Q: The target is a DUF2531 family protein from Chitinibacter, possibly a single domain of it: MLISAALFLAVATIPSPTSERDQLRQSEHMYWRAINTQQIDLWMGKEEVWRLTVSPNCPAWPTGNLTLVTRKGHFKRQQSIVANASDSCRLMRIEPQPGSANHSLPTLKVLTVDVNSPKGNNKP

The starting binder is a nanobody, numbered sequentially along its chain: QVQLVESGGGLVQTGDSLRLSCAASGRTISSLSVGWFRQAPGKERELVAAILSNSDSAYYADFAKGRFTISRDNAKNMLYLRMSSLKPEDTAVYYCAATDSKSFYSDPSKLQYWGQGTQVTVSS

A model of the two together, with the target as the first chain:
């Protein structure tokens, strides 16, 4: 259940309840659905769904599997995550989207290229 | 079992183009996530480009964007890297690599299948 409390405003500061994340750890099996030209819903297993929003200058979503870029196994805000996109195409928001879990599980998969992997476990 | 054999390396001049080939056997290349690495003398092996299973989207490292193109030919079971506008800093051994995983990794120790490498030397 998402945070729905409007309301820390009772005191001098209200921390906004935020469902947004700065990064999201990839799952072994991920699926996706396009919402619009800047947003996808990403399934991270059974009923865990995240809405990812990218900047306006990103390529159109493919009709098949989606290749995304992770860094140290995470999708990171303010970094480019769309493969074969310019550096101006960046991940802007990561929000939980539990309402999308009521839809049929998508069949199209997310594949990842994980870059900037840690050194020190180098077995070619 | 998957075997990968690179070819097409050689000595070229600054500004030239060159196409590397990687012949795959044992499996259909479209069912694998595949890519190219390079290793210059005294440096670590680094990811150049990747194309993931059942996807037409490619990933490129920053130094390769705009100059290099990865592609595959499923009928011939071949992976290609077309390199243009070559520079002396592109001098390296180029390796073809593949994995069964849904993720492709810049960490070479996480990839299952490797070719022997092909030398590319770019002179001034």

A: All structures and outcomes here come from computational predictions assessed at the interface, not from measurements.

Q: The first round puts tryptophan in place of the binder's Tyr59, in CDR2, and asparagine in place of Ser106, in CDR3. Tyr59 rests on the target's Val69, Val113 and Val115, while Ser106 contacts Val115 and hydrogen-bonds to the backbone of Asp114 and Asn116. Is predicted binding lost?

A: Yes, it declines. Asn106 keeps those bonds, while Trp59 trades target Val69 for Ala83. The larger ring may fit less well, but the substitutions' effects cannot be separated.

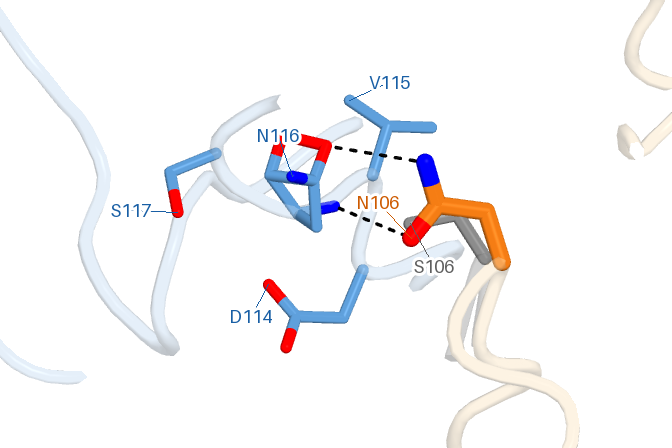
Asparagine (orange) in place of Ser106 (gray), with target Asp114, Val115 and Asn116 in blue. Each close-up shows one of several predicted models, with close polar atoms joined by dashes; the text follows the consensus of the predictions, so the two can differ.

Q: The binder's Phe104 pairs its backbone with target Thr112 and Asp114. Valine in its place: keep or toss?

A: Toss; predicted binding worsens. The backbone bonds survive, so the contacts don't explain the loss.

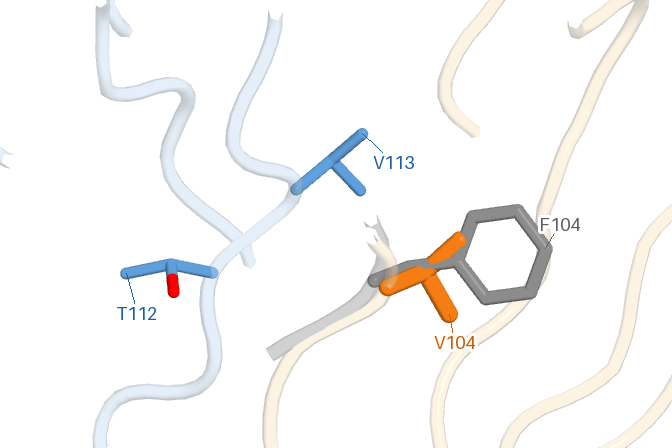
Valine in place of Phe104, with target Thr112 and Val113.

Q: Should aspartate in place of the binder's Tyr59, on the target's valine patch, be considered a gain-of-binding variant?

A: No, predicted binding falls sharply, and no reliable complex emerges. A short, charged side chain is probably costly to bury against hydrocarbon.

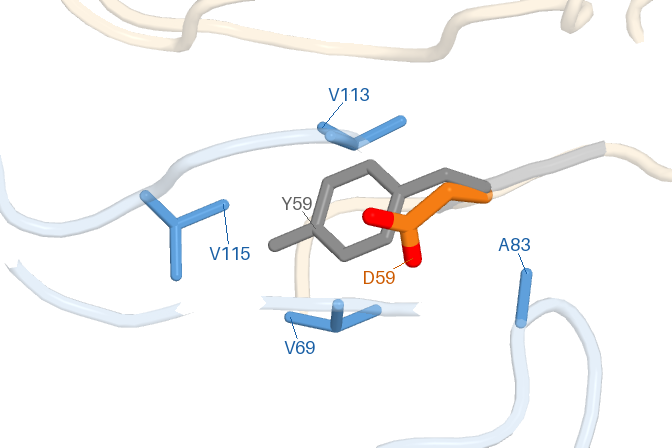
Aspartate in place of Tyr59, overlaid on the earlier pose, with target Val69, Val113 and Val115.

Q: Next, CDR3 takes leucine in place of Lys102, methionine in place of Ser106 and aspartate in place of Ser109. On the target, Lys102 contacts Leu111 near the like-charged Lys109, Ser106 bonds to Asp114 and Asn116, and Ser109 grazes Asn122. Improvement or regression over the running best?

A: A predicted regression. Leu102 removes the repulsion and adds a backbone bond to target Thr112, but Met106 loses the Asn116 bond and Asp109 makes no lasting contact. The lost bond may outweigh the gains.

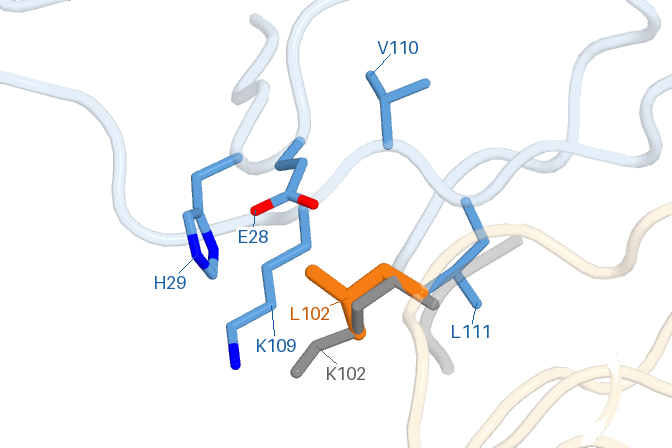
Leucine in place of Lys102, with target His29, Lys109 and Leu111.

Q: The binder now gets histidine in place of Ser57, isoleucine in place of Ser106 and arginine in place of Ser109. The serines respectively brush target Thr67, bond to Asp114 and Asn116, and skim Asn122. Is binding lost?

A: Yes, heavily in the prediction, which finds no dependable pose. Branched isoleucine might disturb the backbone pairing, though any of these larger residues could be responsible.

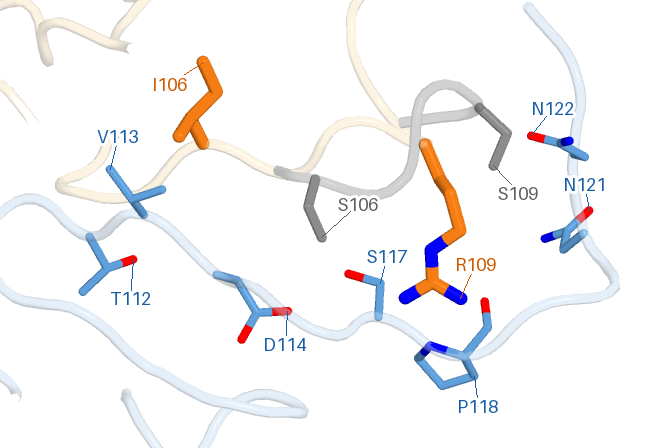
Isoleucine in place of Ser106 and arginine in place of Ser109, overlaid on the earlier pose, with target Asp114, Ser117 and Asn122.

Q: The binder's Leu52, in CDR2, nestles against target Thr67, Leu111, Thr112 and Val113, while its Asp107, in CDR3, hardly reaches Asn122. Tyrosine in place of Leu52 and glutamate in place of Asp107: keep or toss?

A: Toss; predicted binding is far worse, and the placement is uncertain. Tyrosine plausibly overfills the leucine's space, although glutamate may contribute.

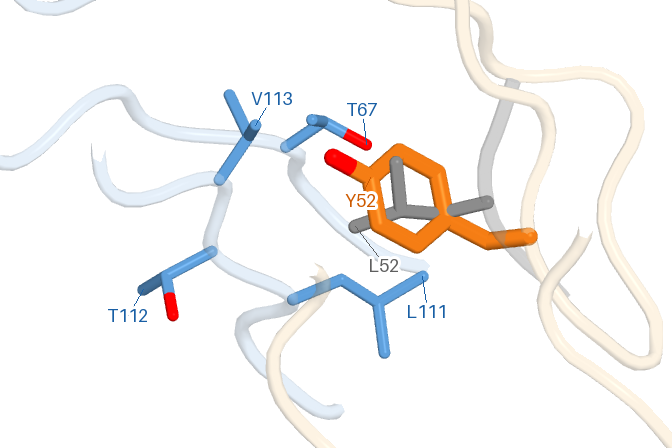
Tyrosine in place of Leu52, with target Thr67, Leu111, Thr112 and Val113.

Q: Does serine in place of the binder's Tyr59, over the target's valines, count as a gain of binding?

A: No, it is a large predicted loss, with no convincing pose. Serine has a hydroxyl but no ring, so it probably leaves the patch uncovered.

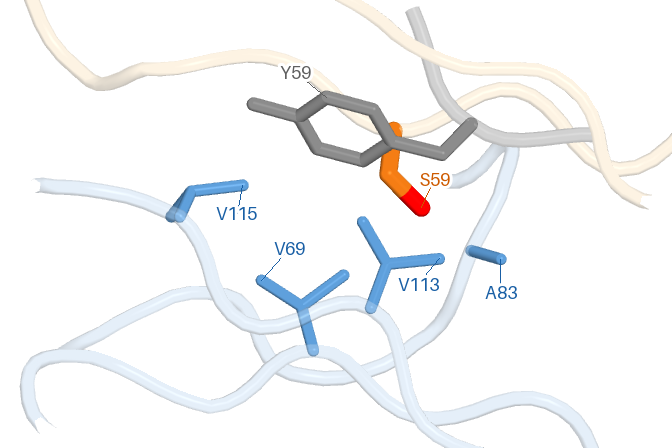
Serine in place of Tyr59, with target Val69, Val113 and Val115.

Q: Take leucine in place of the binder's Tyr59 and histidine in place of its Tyr105. These tyrosines lie on the target's valines and Asp114, respectively. Improvement or regression?

A: A large predicted regression, without a trustworthy complex. Leucine may lack the ring's reach, but the histidine clouds that reading.

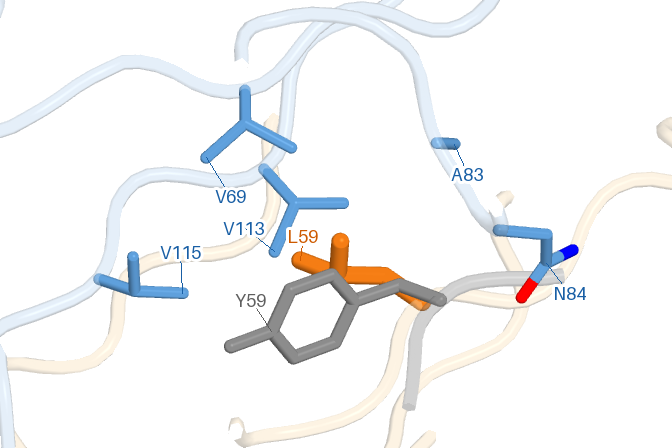
Leucine in place of Tyr59, with target Val69, Val113 and Val115.

Q: Is binding lost with methionine alone in place of the binder's Tyr59, on that same patch?

A: Yes, modelled binding drops steeply, and the pose is unresolved. Hydrophobicity alone seems insufficient; the patch appears to favor tyrosine's flat, rigid shape.

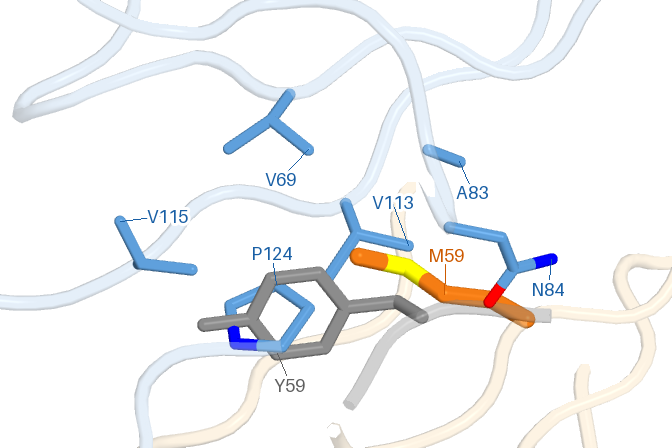
Methionine in place of Tyr59, with target Val69, Val113 and Val115.

Q: The binder's Lys102 sits by target Leu111 and Lys109, and its Asp107 grazes Asn122. Arginine in place of Lys102 and asparagine in place of Asp107: keep or toss?

A: Keep; predicted binding improves, making this the running best. Arg102 packs against and hydrogen-bonds to target His29 and Tyr31, and bonds to the backbone of Met30 and Thr112. Asn107 bonds to the backbone of target Lys119. Together these probably outweigh the lingering repulsion.

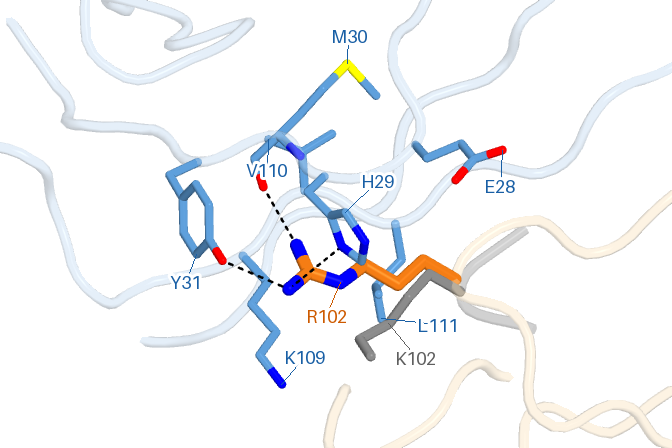
Arginine in place of Lys102, with target His29, Met30, Tyr31 and Lys109.

Q: The binder's Ser55, in CDR2, hydrogen-bonds to target Thr67. Is tyrosine in its place a gain-of-binding variant?

A: No, it loses predicted binding. Tyr55 finds no stable partner. The binder also loses Ala58's backbone bond to target Asn84 and framework Lys65's salt bridge to target Asp87, suggesting that the bulk shifts this side of the interface.

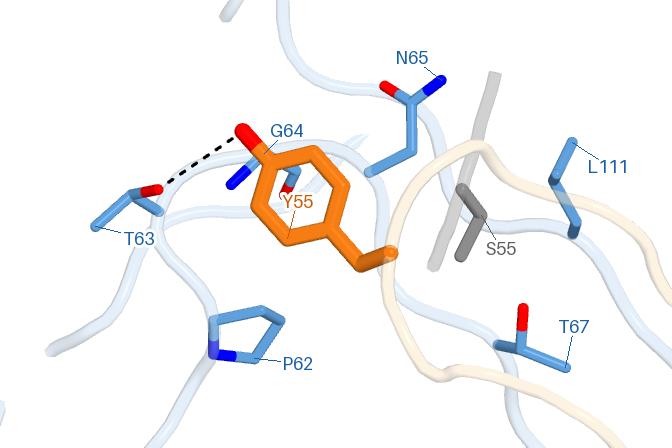
Tyrosine in place of Ser55, with target Asn65 and Thr67.

Q: Now CDR3 receives aspartate in place of Arg102, glutamate in place of Ser106 and valine in place of Pro108. On the target, Arg102 holds the His29 region beside Lys109, Ser106 bonds to Asp114 and Asn116, and Pro108 brushes Asn121. Improvement or regression?

A: A predicted improvement, and the new running best. Asp102 gives up target Met30 and Tyr31 but keeps a His29 bond and forms a salt bridge with Lys109. Glu106 still bonds to both partners, Val108 has no steady contact, and the binder's Ser53 gains a bond to target Asn65. Turning repulsion into attraction is a plausible cause, though it isn't isolated.

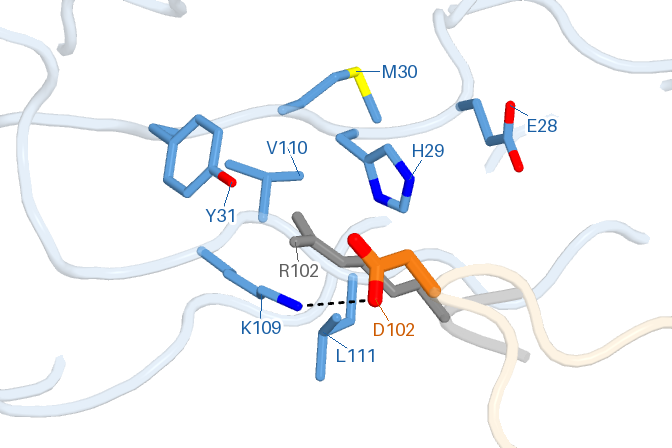
Aspartate in place of Arg102, with target His29, Lys109 and Leu111.

Q: Is binding lost with glycine in place of the binder's Ser53 and tyrosine in place of its Asp102, which engage target Asn65 and Lys109, respectively?

A: Yes, the predicted decline is large. Tyr102 packs on target His29, Lys109 and Leu111, but the salt bridge becomes a hydrogen bond and the His29 bond goes. Gly53 loses Asn65 and may loosen CDR2. New binder backbone bonds to target Asn84 apparently cannot compensate.

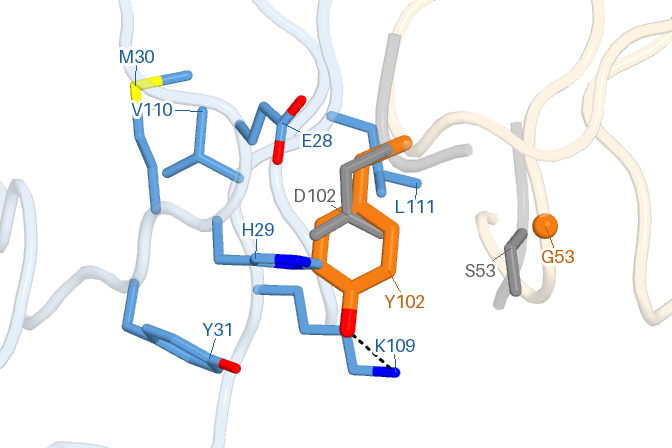
Tyrosine in place of Asp102 and glycine in place of Ser53, with target His29, Lys109 and Leu111.

Q: The binder's Ser57 only skims target Thr67. Asparagine in its place: keep or toss?

A: Keep; predicted binding improves, and this becomes the running best. Asn57 packs against target Thr67 and hydrogen-bonds to the backbone of both Thr67 and Ala83. Its amide likely reaches groups that serine cannot.

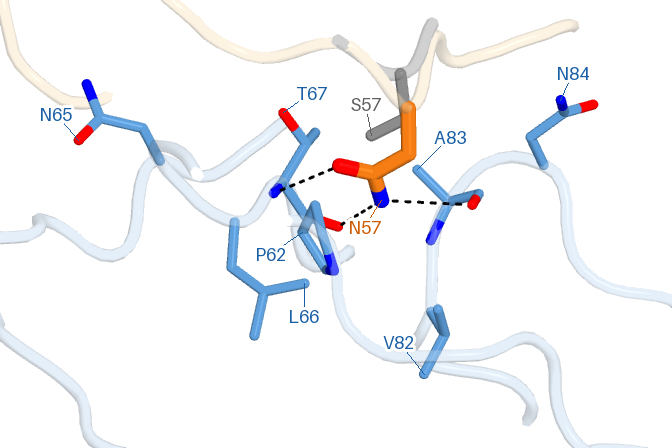
Asparagine in place of Ser57, with target Thr67 and Ala83.

Q: CDR2 takes arginine in place of Leu52, serine in place of Asn54 and arginine in place of Asn57. On the target, Leu52 packs around Leu111, Asn54 pairs with Asn65's backbone, and Asn57 bonds to Thr67 and Ala83. Is this a gain of binding?

A: No, predicted binding is much weaker, with no credible arrangement. Long, charged arginines probably crowd these close contacts, but no single substitution can be blamed.

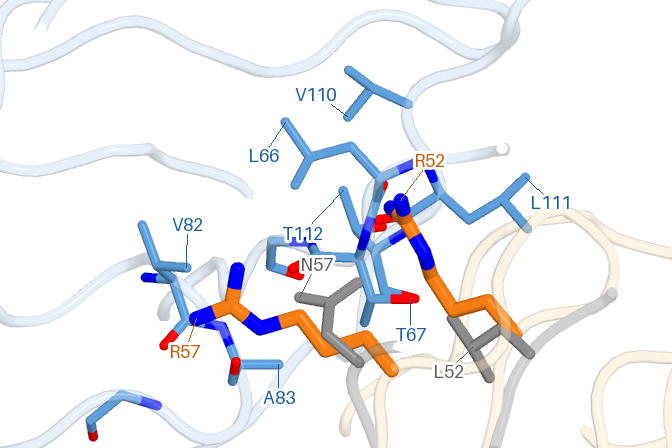
Arginine in place of both Leu52 and Asn57, overlaid on the earlier pose, with target Thr67, Ala83 and Leu111.

Q: Consider proline in place of the binder's Ser53, asparagine in place of Asp102 and serine in place of Glu106. The outgoing residues engage, in turn, target Asn65, His29 and Lys109, and Asp114 through Asn116. Improvement or regression?

A: Neither; it is predicted to perform on par, so the running best stays. Pro53 and Ser106 preserve the hydrogen bonds, though the binder's Leu52 slips off target Thr67. Asn102 loses His29 and the salt bridge but bonds to target Glu28's backbone, so the bridge seems dispensable in this combination.

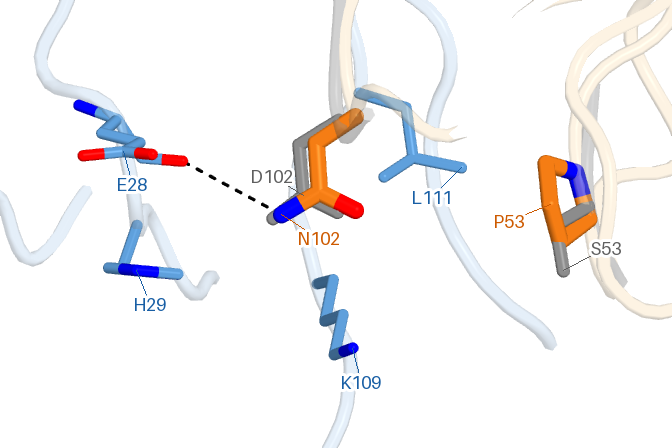
Asparagine in place of Asp102 and proline in place of Ser53, with target Glu28, His29 and Lys109.

Q: The binder's Glu106 contacts target Val115 and bonds to the backbone of Asp114 and Asn116. Is binding lost with leucine in its place?

A: Yes, predicted binding plunges. Leu106 keeps only the Val115 contact. Its side chain cannot hydrogen-bond, and the backbone pairing goes too, which likely explains the loss.

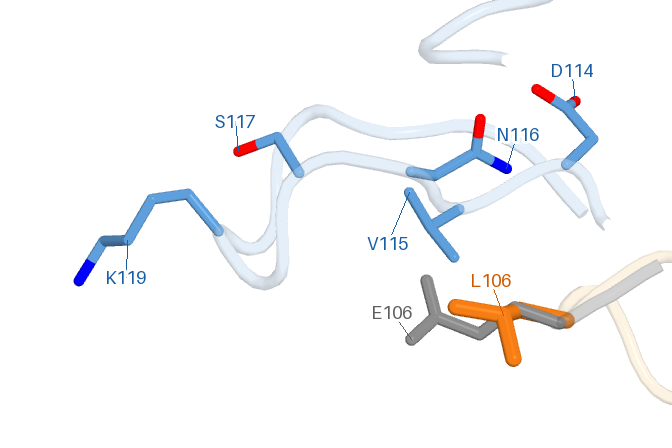
Leucine in place of Glu106, with target Asp114, Val115 and Asn116.

Q: The binder's Ser53 bonds to target Asn65, and its Tyr105 leans on Asp114. Alanine in place of Ser53 and serine in place of Tyr105: keep or toss?

A: Either. Predicted binding is about the same, and the running best stands. Ala53 keeps the bond, which uses its backbone. Ser105 scarcely meets target Asp114, suggesting that the ring here matters little.

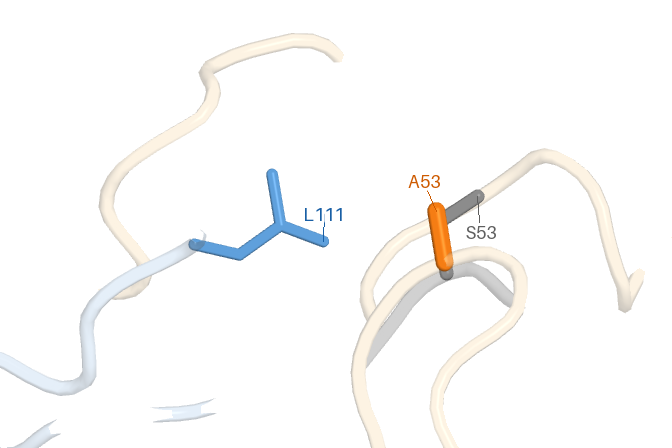
Alanine in place of Ser53, with target Leu111.

Q: Which design is best overall?

A: The one carrying Asn57, Asp102, Glu106, Asn107 and Val108. It has a confidently modelled interface and is predicted to bind far better than the start: QVQLVESGGGLVQTGDSLRLSCAASGRTISSLSVGWFRQAPGKERELVAAILSNSDNAYYADFAKGRFTISRDNAKNMLYLRMSSLKPEDTAVYYCAATDSDSFYENVSKLQYWGQGTQVTVSS

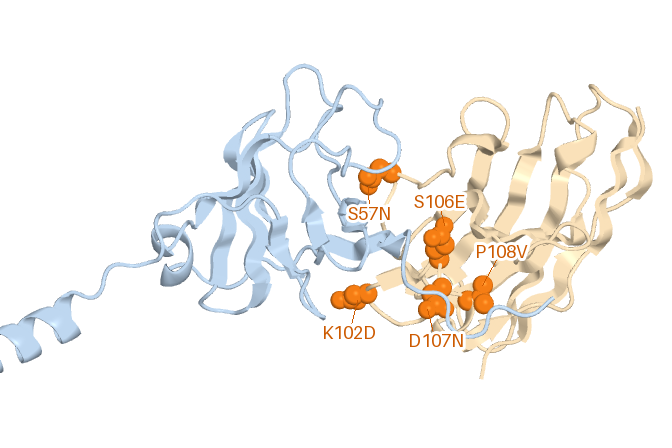
The final complex, with the target pale blue, the binder pale orange and the substituted side chains as orange spheres.

Q: What does this target want from a binder?

A: The predictions favor a CDR3 whose backbone, at positions 102, 104 and 106, pairs with the target strand at Thr112 and Asp114. Binder position 102 does well with aspartate or asparagine near target Lys109, and 106 with serine or glutamate, which bond to target Asn116. Phenylalanine beats valine at 104, and Ser103 bonds to target Gln26 and Thr112.

In CDR2, they favor Tyr59 on the target's valines, Leu52 against Leu111 and Val113, a small Ser55 by Thr67, and Asn57 linking Thr67 to Ala83. Binder positions 53 and 105 look more tolerant.

They disfavor replacing the binder's Tyr59, putting tyrosine at 55 or placing leucine at 106. Bulky residues at 52 and 57, and glycine at 53 with tyrosine at 102, also look risky, though that evidence comes only from combined substitutions.